# A minibinder against an HNH nuclease domain-containing protein

The binder covered a surface of loops and short stretches of strand on an HNH nuclease domain-containing protein from Enterobacterales. Leucine, isoleucine and tryptophan side chains lay there among polar and charged groups. All structures and binding effects described here were computed, and none is an experimental result.

Target sequence: MSITQERLKEVLKYDPLTGLFVWIKRTNSRSTPGKIAWNADTYGYIQIMIDKKLIFAHRLAFLYMDGALPPADKCVDHINGNPKDNRWDNLRIVTQFVNQQNRHKVRKGAKSELIGANWCKARGVWRSAIRINGQRKELGSFQTAELAHEAYMKAKAEMCR

Starting binder, 63 residues: SKDALFEPLAEVIMAFPEKQRKKLFKLLYKFQKKFTDEDFKEIGEAAKKGDYEKVLELLKKFE

Backbone model:
Amino acid sequence: MSITQERLKEVLKYDPLTGLFVWIKRTNSRSTPGKIAWNADTYGYIQIMIDKKLIFAHRLAFLYMDGALPPADKCVDHINGNPKDNRWDNLRIVTQFVNQQNRHKVRKGAKSELIGANWCKARGVWRSAIRINGQRKELGSFQTAELAHEAYMKAKAEMCR
Amino acid sequence: SKDALFEPLAEVIMAFPEKQRKKLFKLLYKFQKKFTDEDFKEIGEAAKKGDYEKVLELLKKFE
Repeated sequence: MSITQERLKEVLKYDPLTGLFVWIKRTNSRSTPGKIAWNADTYGYIQIMIDKKLIFAHRLAFLYMDGALPPADKCVDHINGNPKDNRWDNLRIVTQFVNQQNRHKVRKGAKSELIGANWCKARGVWRSAIRINGQRKELGSFQTAELAHEAYMKAKAEMCR
Repeated sequence: SKDALFEPLAEVIMAFPEKQRKKLFKLLYKFQKKFTDEDFKEIGEAAKKGDYEKVLELLKKFE
């Protein structure tokens, strides 16, 4: 039961120049017409509840503009690294780097093997985490493995001091 | 706190003409992590008055 472009345009207006979704039809207690749909998750990504389904705004932008959600095997990248910036010219579909024949090439010079950096397929971002006394501590969400790794190394260095 | 301050500012700036909104949001997304609470308030007050040039001036301080 995926939302259609027709249903999306019935309840929300997307402005590709500002990146904002604005409610035009009440669908629940939070969908006041005229209000911005601005509910961020813990990683800073905007989520929108439509017909009991919580969907990322950056994915809805593609449904709105192209008529289809991004394919399940592709992620949406925020070009400037700001997960709240859903302007159309700041969004691009990227293929997850999965290549069985090139695993060794990816490891050589590849950044996907950086300690503390984990790809979050569902959100299309790198998460940084460090283990402290057997407990995982989240350090934030990042657009690149390098940034997630950098946050890990900073947290680790602060622990050693 | 920055997320809570960005939304009201964005709502006020939506009232600007399309060409002005486009430019203001580009600068907002670029610099909003650098704003203090006072910056959000000052920019918001200028935006409520419809003073595009003042809003633009305030945002360009972060360039």

At the start, the binder's first helix lay against target Ile36 and Trp38, with salt bridges to Lys35 and Lys84. Its second helix covered target Leu17, Thr18 and Leu20 and reached Asn82, Asp85 and Arg87. Each round edited the binder and compared the variant with the best design so far.

## Round 1

Aspartate 3 to serine, glutamate 7 to leucine, alanine 10 to glutamine and arginine 21 to tyrosine together ranked far worse. No reliable pose emerged. Binder Asp3 and Arg21 had formed salt bridges with target Lys84 and Asp15, which neutral replacements could not keep, so lost charge pairing may have contributed.

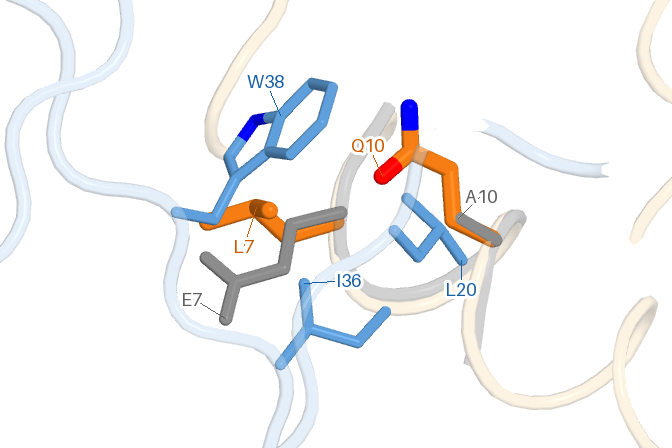
Glutamate 7 to leucine and alanine 10 to glutamine, overlaid on the earlier pose near target Leu20, Ile36 and Trp38, with old side chains gray, new ones orange and target residues blue. Here and below, any dashes link polar atoms that lie close in one sampled model; some don't hold up in repeat predictions, and the text doesn't count them.

## Round 2

With aspartate 3 to glutamate, glutamate 7 to glutamine and lysine 22 to proline, predicted affinity rose sharply, and all three were carried forward.

In the first helix, the longer Glu3 kept the salt bridge to target Lys84, gained a hydrogen bond to Trp38 and packed against Ala40. Binder Gln7 stayed against target Trp38, while binder Glu11 traded its salt bridge with target Lys35 for a hydrogen bond to the Ile36 backbone. In the second helix, Pro22 touched target Thr18 as well as Leu17. The added reach at position 3 plausibly helped, though no edit was tested alone.

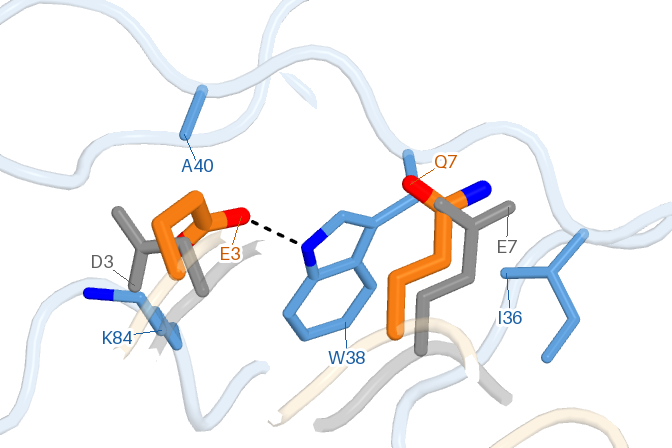
Aspartate 3 to glutamate and glutamate 7 to glutamine, with target Ile36, Trp38, Ala40 and Lys84.

## Round 3

Alanine 10 to valine, tyrosine 29 to valine and glutamine 32 to tyrosine were predicted to be very damaging, and the binder's placement became uncertain. Its Tyr29 had hydrogen-bonded to the target's Thr18 backbone and, through its own backbone, to Asn82, while lying against Lys84, Asp85 and Arg87. Valine is probably too short to link these loops.

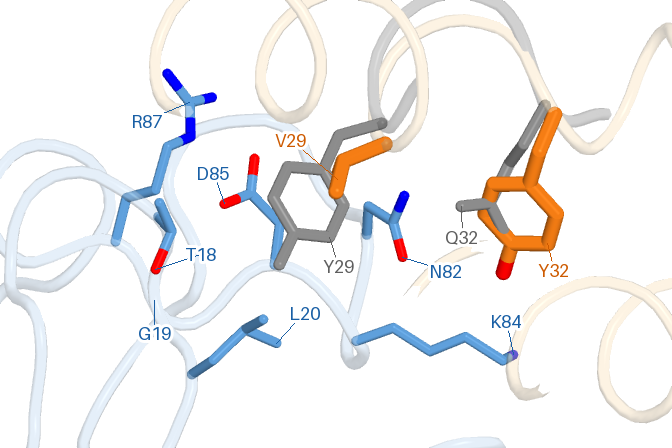
Tyrosine 29 to valine and glutamine 32 to tyrosine, overlaid on the earlier pose near target Thr18, Asn82, Asp85 and Arg87.

## Round 4

A variant with glutamate 3 to tyrosine, glutamine 7 to tyrosine, arginine 21 to threonine and glutamine 32 to asparagine ranked much worse. It had no dependable pose. The two tyrosines may have crowded target Trp38, and neither could supply the charge that had paired with target Lys84.

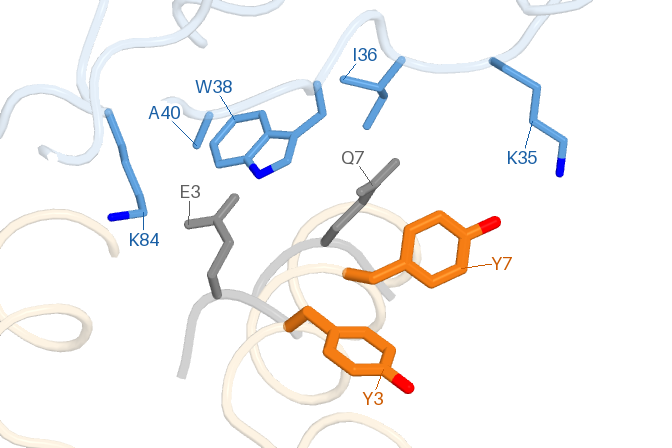
Glutamate 3 and glutamine 7 each changed to tyrosine, overlaid on the earlier pose near target Trp38 and Lys84.

## Round 5

After glutamate 11 to glutamine, phenylalanine 25 to serine, lysine 26 to tyrosine and glutamine 32 to leucine, predicted affinity fell steeply. The complex could not be modelled with confidence. Binder Phe25 had covered target Thr18 and Leu20, and a small polar serine would probably leave that patch exposed.

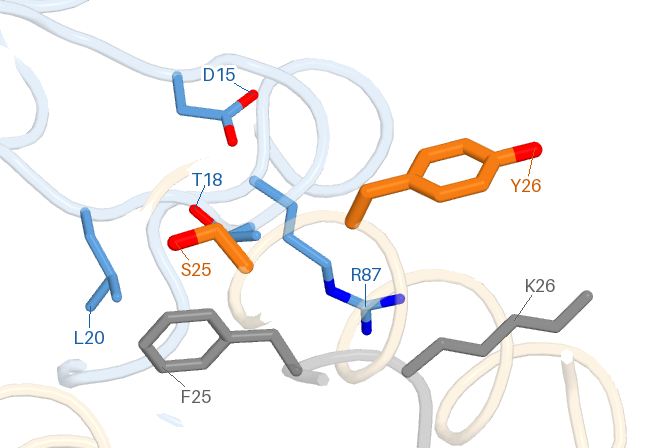
Phenylalanine 25 to serine and lysine 26 to tyrosine, with target Thr18, Leu20 and Arg87.

## Round 6

Methionine 14 to leucine, glutamine 32 to methionine, aspartate 37 to glutamate and lysine 60 to arginine were predicted to be advantageous and were kept.

Binder Leu14 sat against target Leu20 and Ile36 as methionine had, and its less flexible side chain may suit that nonpolar pair. Binder Met32 only grazed the target, and positions 37 and 60 made no lasting contact. Binder Gln7 gained a hydrogen bond to the target's Ile36 backbone, while binder Glu3 and Pro22 lost their packing against target Ala40 and Thr18, respectively. The gain could not be assigned to one edit.

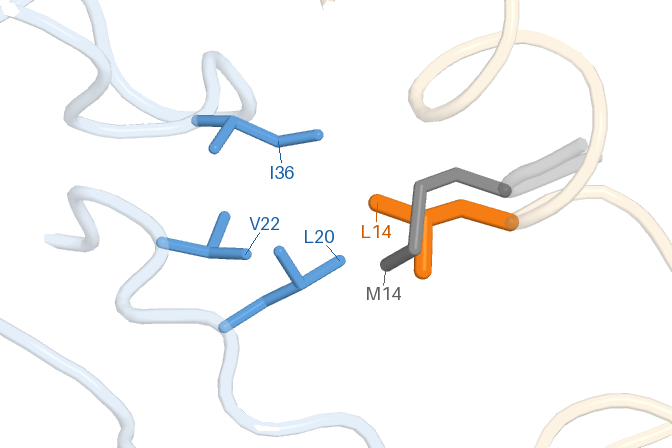
Methionine 14 to leucine, with target Leu20, Val22 and Ile36.

## Round 7

Combining glutamate 3 to aspartate, glutamine 7 to glutamate, lysine 23 to isoleucine and phenylalanine 35 to methionine gave a far worse ranking. No trustworthy pose was found. The first two edits reversed changes from round 2, shortening the acid beside target Lys84 and removing the amide that had bonded to the target's Ile36 backbone. Both residues had been compatible with the starting pose, however, so the edits away from the interface may also have mattered.

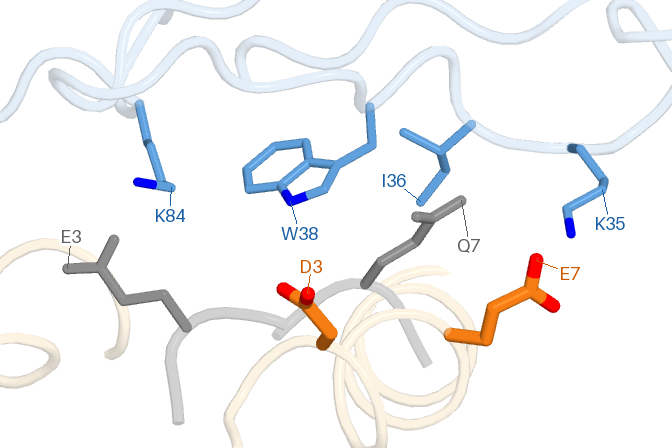
Glutamate 3 to aspartate and glutamine 7 to glutamate, overlaid on the earlier pose near target Ile36, Trp38 and Lys84.

## Round 8

Predicted affinity dropped heavily with glutamate 3 to aspartate, leucine 14 to tyrosine, phenylalanine 25 to tryptophan and lysine 26 to arginine. The pose was unresolved. Binder positions 14 and 25 had both rested on target Leu20, and enlarging them together may have overfilled that space.

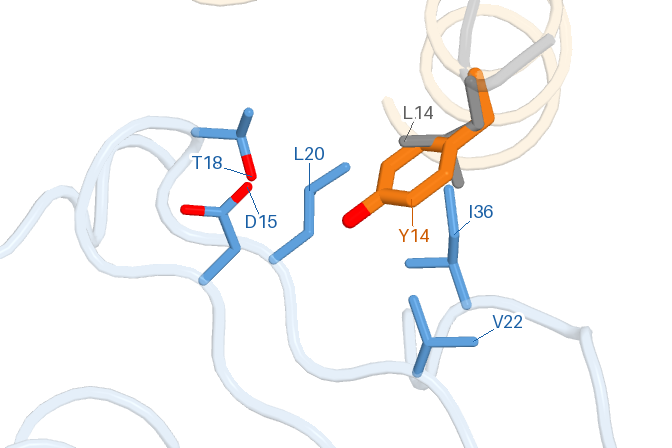
Leucine 14 to tyrosine, overlaid on the earlier pose near target Thr18, Leu20 and Ile36.

## Round 9

Glutamate 3 to aspartate, phenylalanine 6 to methionine, lysine 26 to arginine and lysine 33 to arginine ranked far worse.

The binder shifted on the target. Its Asp3 still paired with target Lys84 and also bonded to Trp38, while its Met6 touched target Ile36 and Trp38. However, binder Gln7 moved from target Trp38 to Lys35, binder Glu11 lost its hold on target Ile36, and binder Arg26 lacked the lysine's contact with target Arg87. Keeping the salt bridge was evidently not enough.

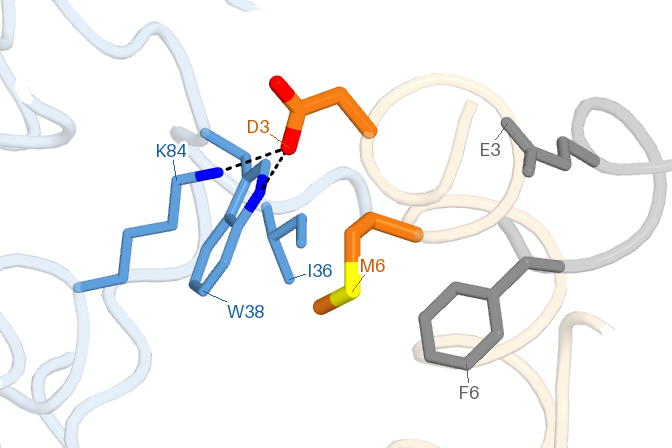
Glutamate 3 to aspartate and phenylalanine 6 to methionine, with the old binder overlaid on the new pose near target Ile36, Trp38 and Lys84.

## Round 10

Alanine 10 to histidine, arginine 21 to leucine, phenylalanine 25 to leucine and lysine 26 to arginine proved strongly damaging in the prediction, leaving no convincing pose. Histidine may have been too bulky beside target Ile36, which the alanine had just brushed. Leucine at 25 may have lacked the reach to cover target Thr18 and Leu20.

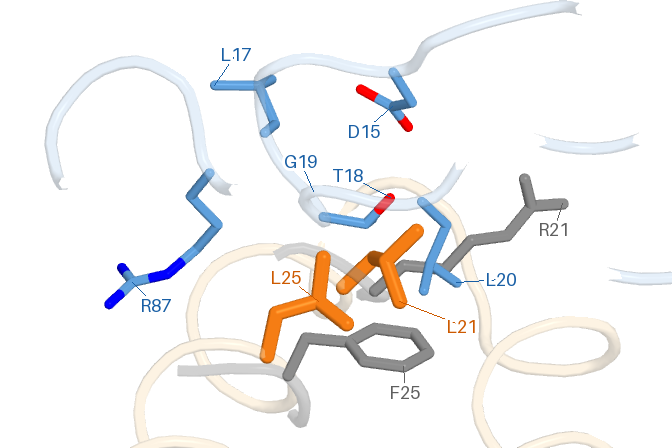
Phenylalanine 25 and arginine 21 each changed to leucine, overlaid on the earlier pose near target Asp15, Thr18 and Leu20.

## Round 11

The ranking was much worse for phenylalanine 6 to methionine, glutamine 7 to tyrosine, glutamate 11 to leucine and tyrosine 29 to lysine. No pose could be trusted. These edits replaced side chains that had hydrogen-bonded to the target backbone at Ile36 and Thr18, and lysine at 29 might also have been repelled by target Lys84 and Arg87.

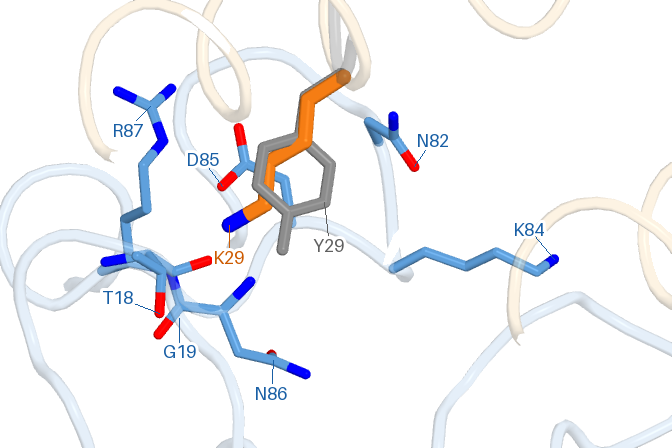
Tyrosine 29 to lysine, overlaid on the earlier pose near target Thr18, Lys84, Asp85 and Arg87.

## Round 12

Glutamate 3 to methionine, leucine 14 to tyrosine, phenylalanine 25 to threonine and lysine 33 to leucine lowered predicted affinity greatly. The binding mode was uncertain. The variant gave up the acid facing target Lys84 and put polar groups on both side chains over target Leu20, either of which could have hurt.

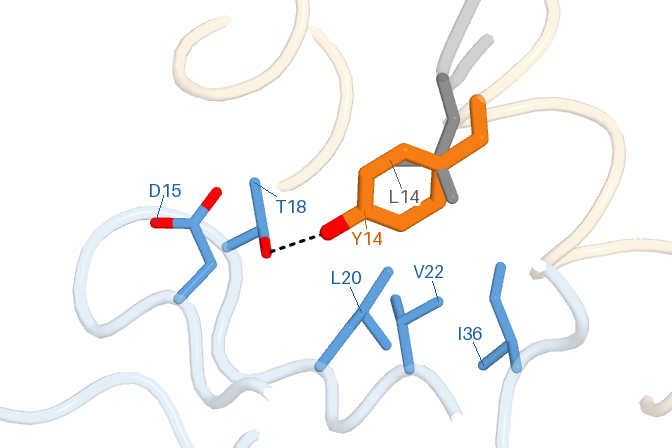
Leucine 14 to tyrosine, with target Thr18, Leu20, Val22 and Ile36.

## Round 13

With glutamate 3 to aspartate, phenylalanine 6 to asparagine and glutamate 11 to lysine, the design ranked far worse and found no settled pose. Asparagine removed the ring that had lain against target Trp38, and the charge reversal at 11 probably clashed with nearby target Lys35.

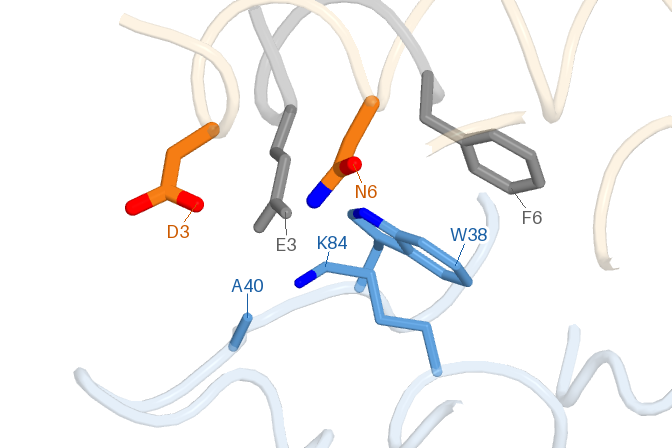
Phenylalanine 6 to asparagine and glutamate 3 to aspartate, overlaid on the earlier pose near target Trp38, Ala40 and Lys84.

## Round 14

Predicted affinity rose with proline 8 to glutamate, lysine 30 to glutamine, lysine 33 to aspartate and glutamate 53 to lysine, and this became the best design so far.

None of the new side chains touched the target consistently, although binder Glu3 regained its hydrogen bond to target Trp38. Direct contacts therefore explained little. Removing a proline may have steadied the first helix, and less positive charge on the second may have suited the target's Lys84 and Arg87.

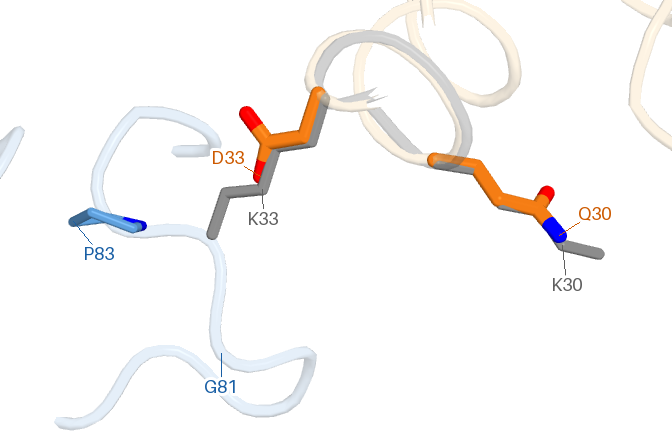
Lysine 33 to aspartate and lysine 30 to glutamine, with target Gly81 and Pro83.

## Round 15

Leucine 14 to valine, phenylalanine 25 to tyrosine, lysine 26 to tyrosine and tyrosine 29 to lysine were predicted to be highly damaging. The binder could not be placed reliably. Both side chains covering target Leu20 had changed, and the renewed loss of binder Tyr29 probably broke the link between the target's Thr18 and Asn82 loops.

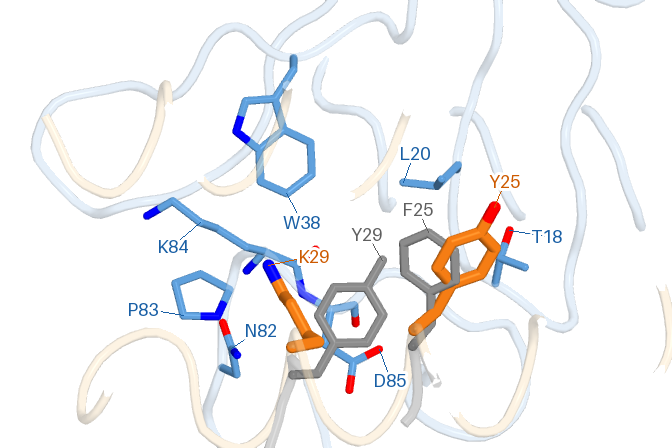
Tyrosine 29 to lysine and phenylalanine 25 to tyrosine, overlaid on the earlier pose near target Thr18, Leu20, Asn82 and Asp85.

## Round 16

A much worse ranking followed glutamate 3 to leucine, phenylalanine 6 to tyrosine, leucine 14 to glutamate and methionine 32 to lysine. There was no credible pose. Leucine could not keep the polar bonds to target Trp38 and Lys84, and a charge against target Leu20 and Ile36 was likely costly.

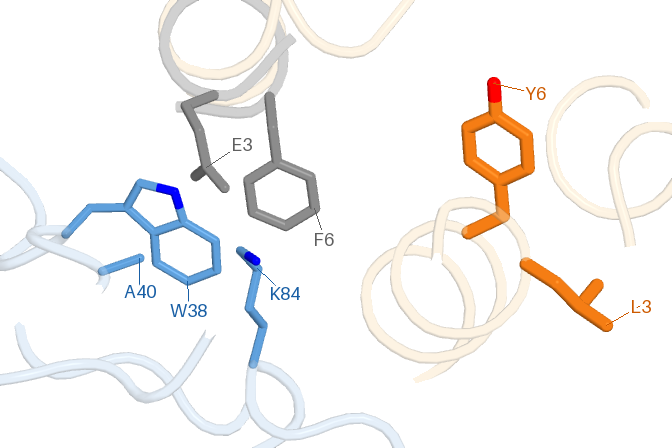
Glutamate 3 to leucine and phenylalanine 6 to tyrosine, overlaid on the earlier pose near target Trp38, Ala40 and Lys84.

## Round 17

Alanine 4 to glutamate, glutamine 7 to methionine, proline 22 to lysine and phenylalanine 25 to methionine were predicted to be tolerated. The ranking was about level, and they were not kept.

Binder Met7 stayed against target Trp38 but lost the bond to the Ile36 backbone. Binder Lys22 and Met25 preserved the packing on target Leu17, Thr18 and Leu20, and binder Glu4 made no stable contact. Binder Leu14, Glu18 and Arg21 gained contacts with target Thr18, Leu17 and Asp15, respectively, perhaps offsetting the lost bond.

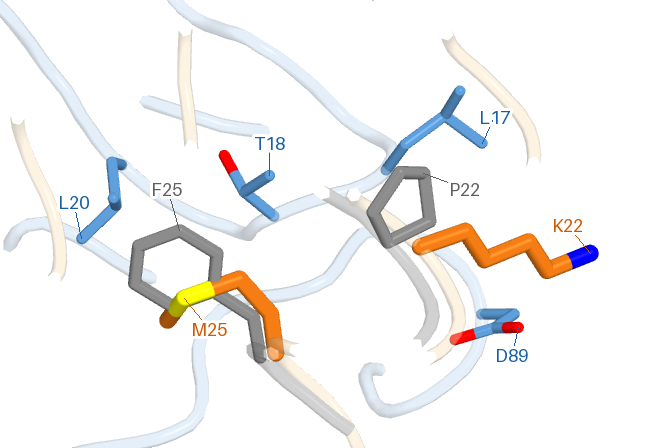
Phenylalanine 25 to methionine and proline 22 to lysine, with target Leu17, Thr18 and Leu20.

## The final design

The best design came from round 14 and combined the edits of rounds 2, 6 and 14. It ranked far better than the start and had a confidently predicted interface.

Final binder: SKEALFQELAEVILAFPEKQRPKLFKLLYQFMDKFTEEDFKEIGEAAKKGDYKKVLELLRKFE

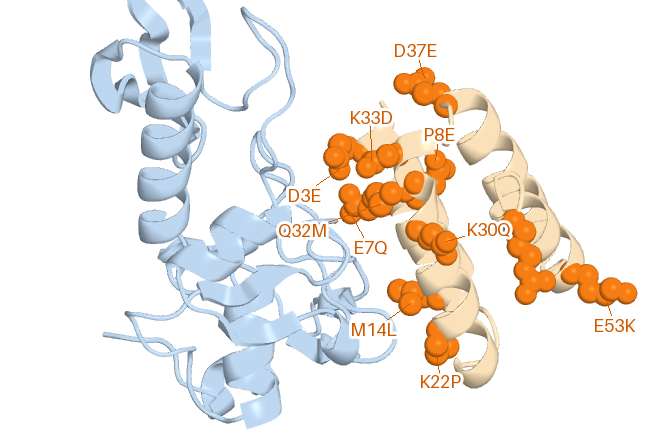
The whole complex, with the target pale blue, the binder pale orange and side chains that differ from the start as orange spheres.

## What the target wants

On the binder's first helix, the predictions favored glutamate at 3 to reach both target Trp38 and Lys84, and phenylalanine at 6 against Trp38. Glutamine at 7 and glutamate at 11 bonded to the target's Ile36 backbone, with the glutamate also pairing with Lys35. Position 14 suited leucine or methionine over target Leu20 and Ile36.

On the second helix, they favored phenylalanine at 25 over target Thr18 and Leu20, lysine at 26 against Arg87, and tyrosine at 29 between the Thr18 and Asn82 loops. Methionine at 7 and 25 and lysine in place of proline at 22 were tolerated as part of one set.

The predictions argued against losing the acid at 3, enlarging alanine 10, putting polar side chains at 14 or 25, and replacing the aromatic residues at 6 or 29. Because edits always came in groups, each of these preferences remains an inference.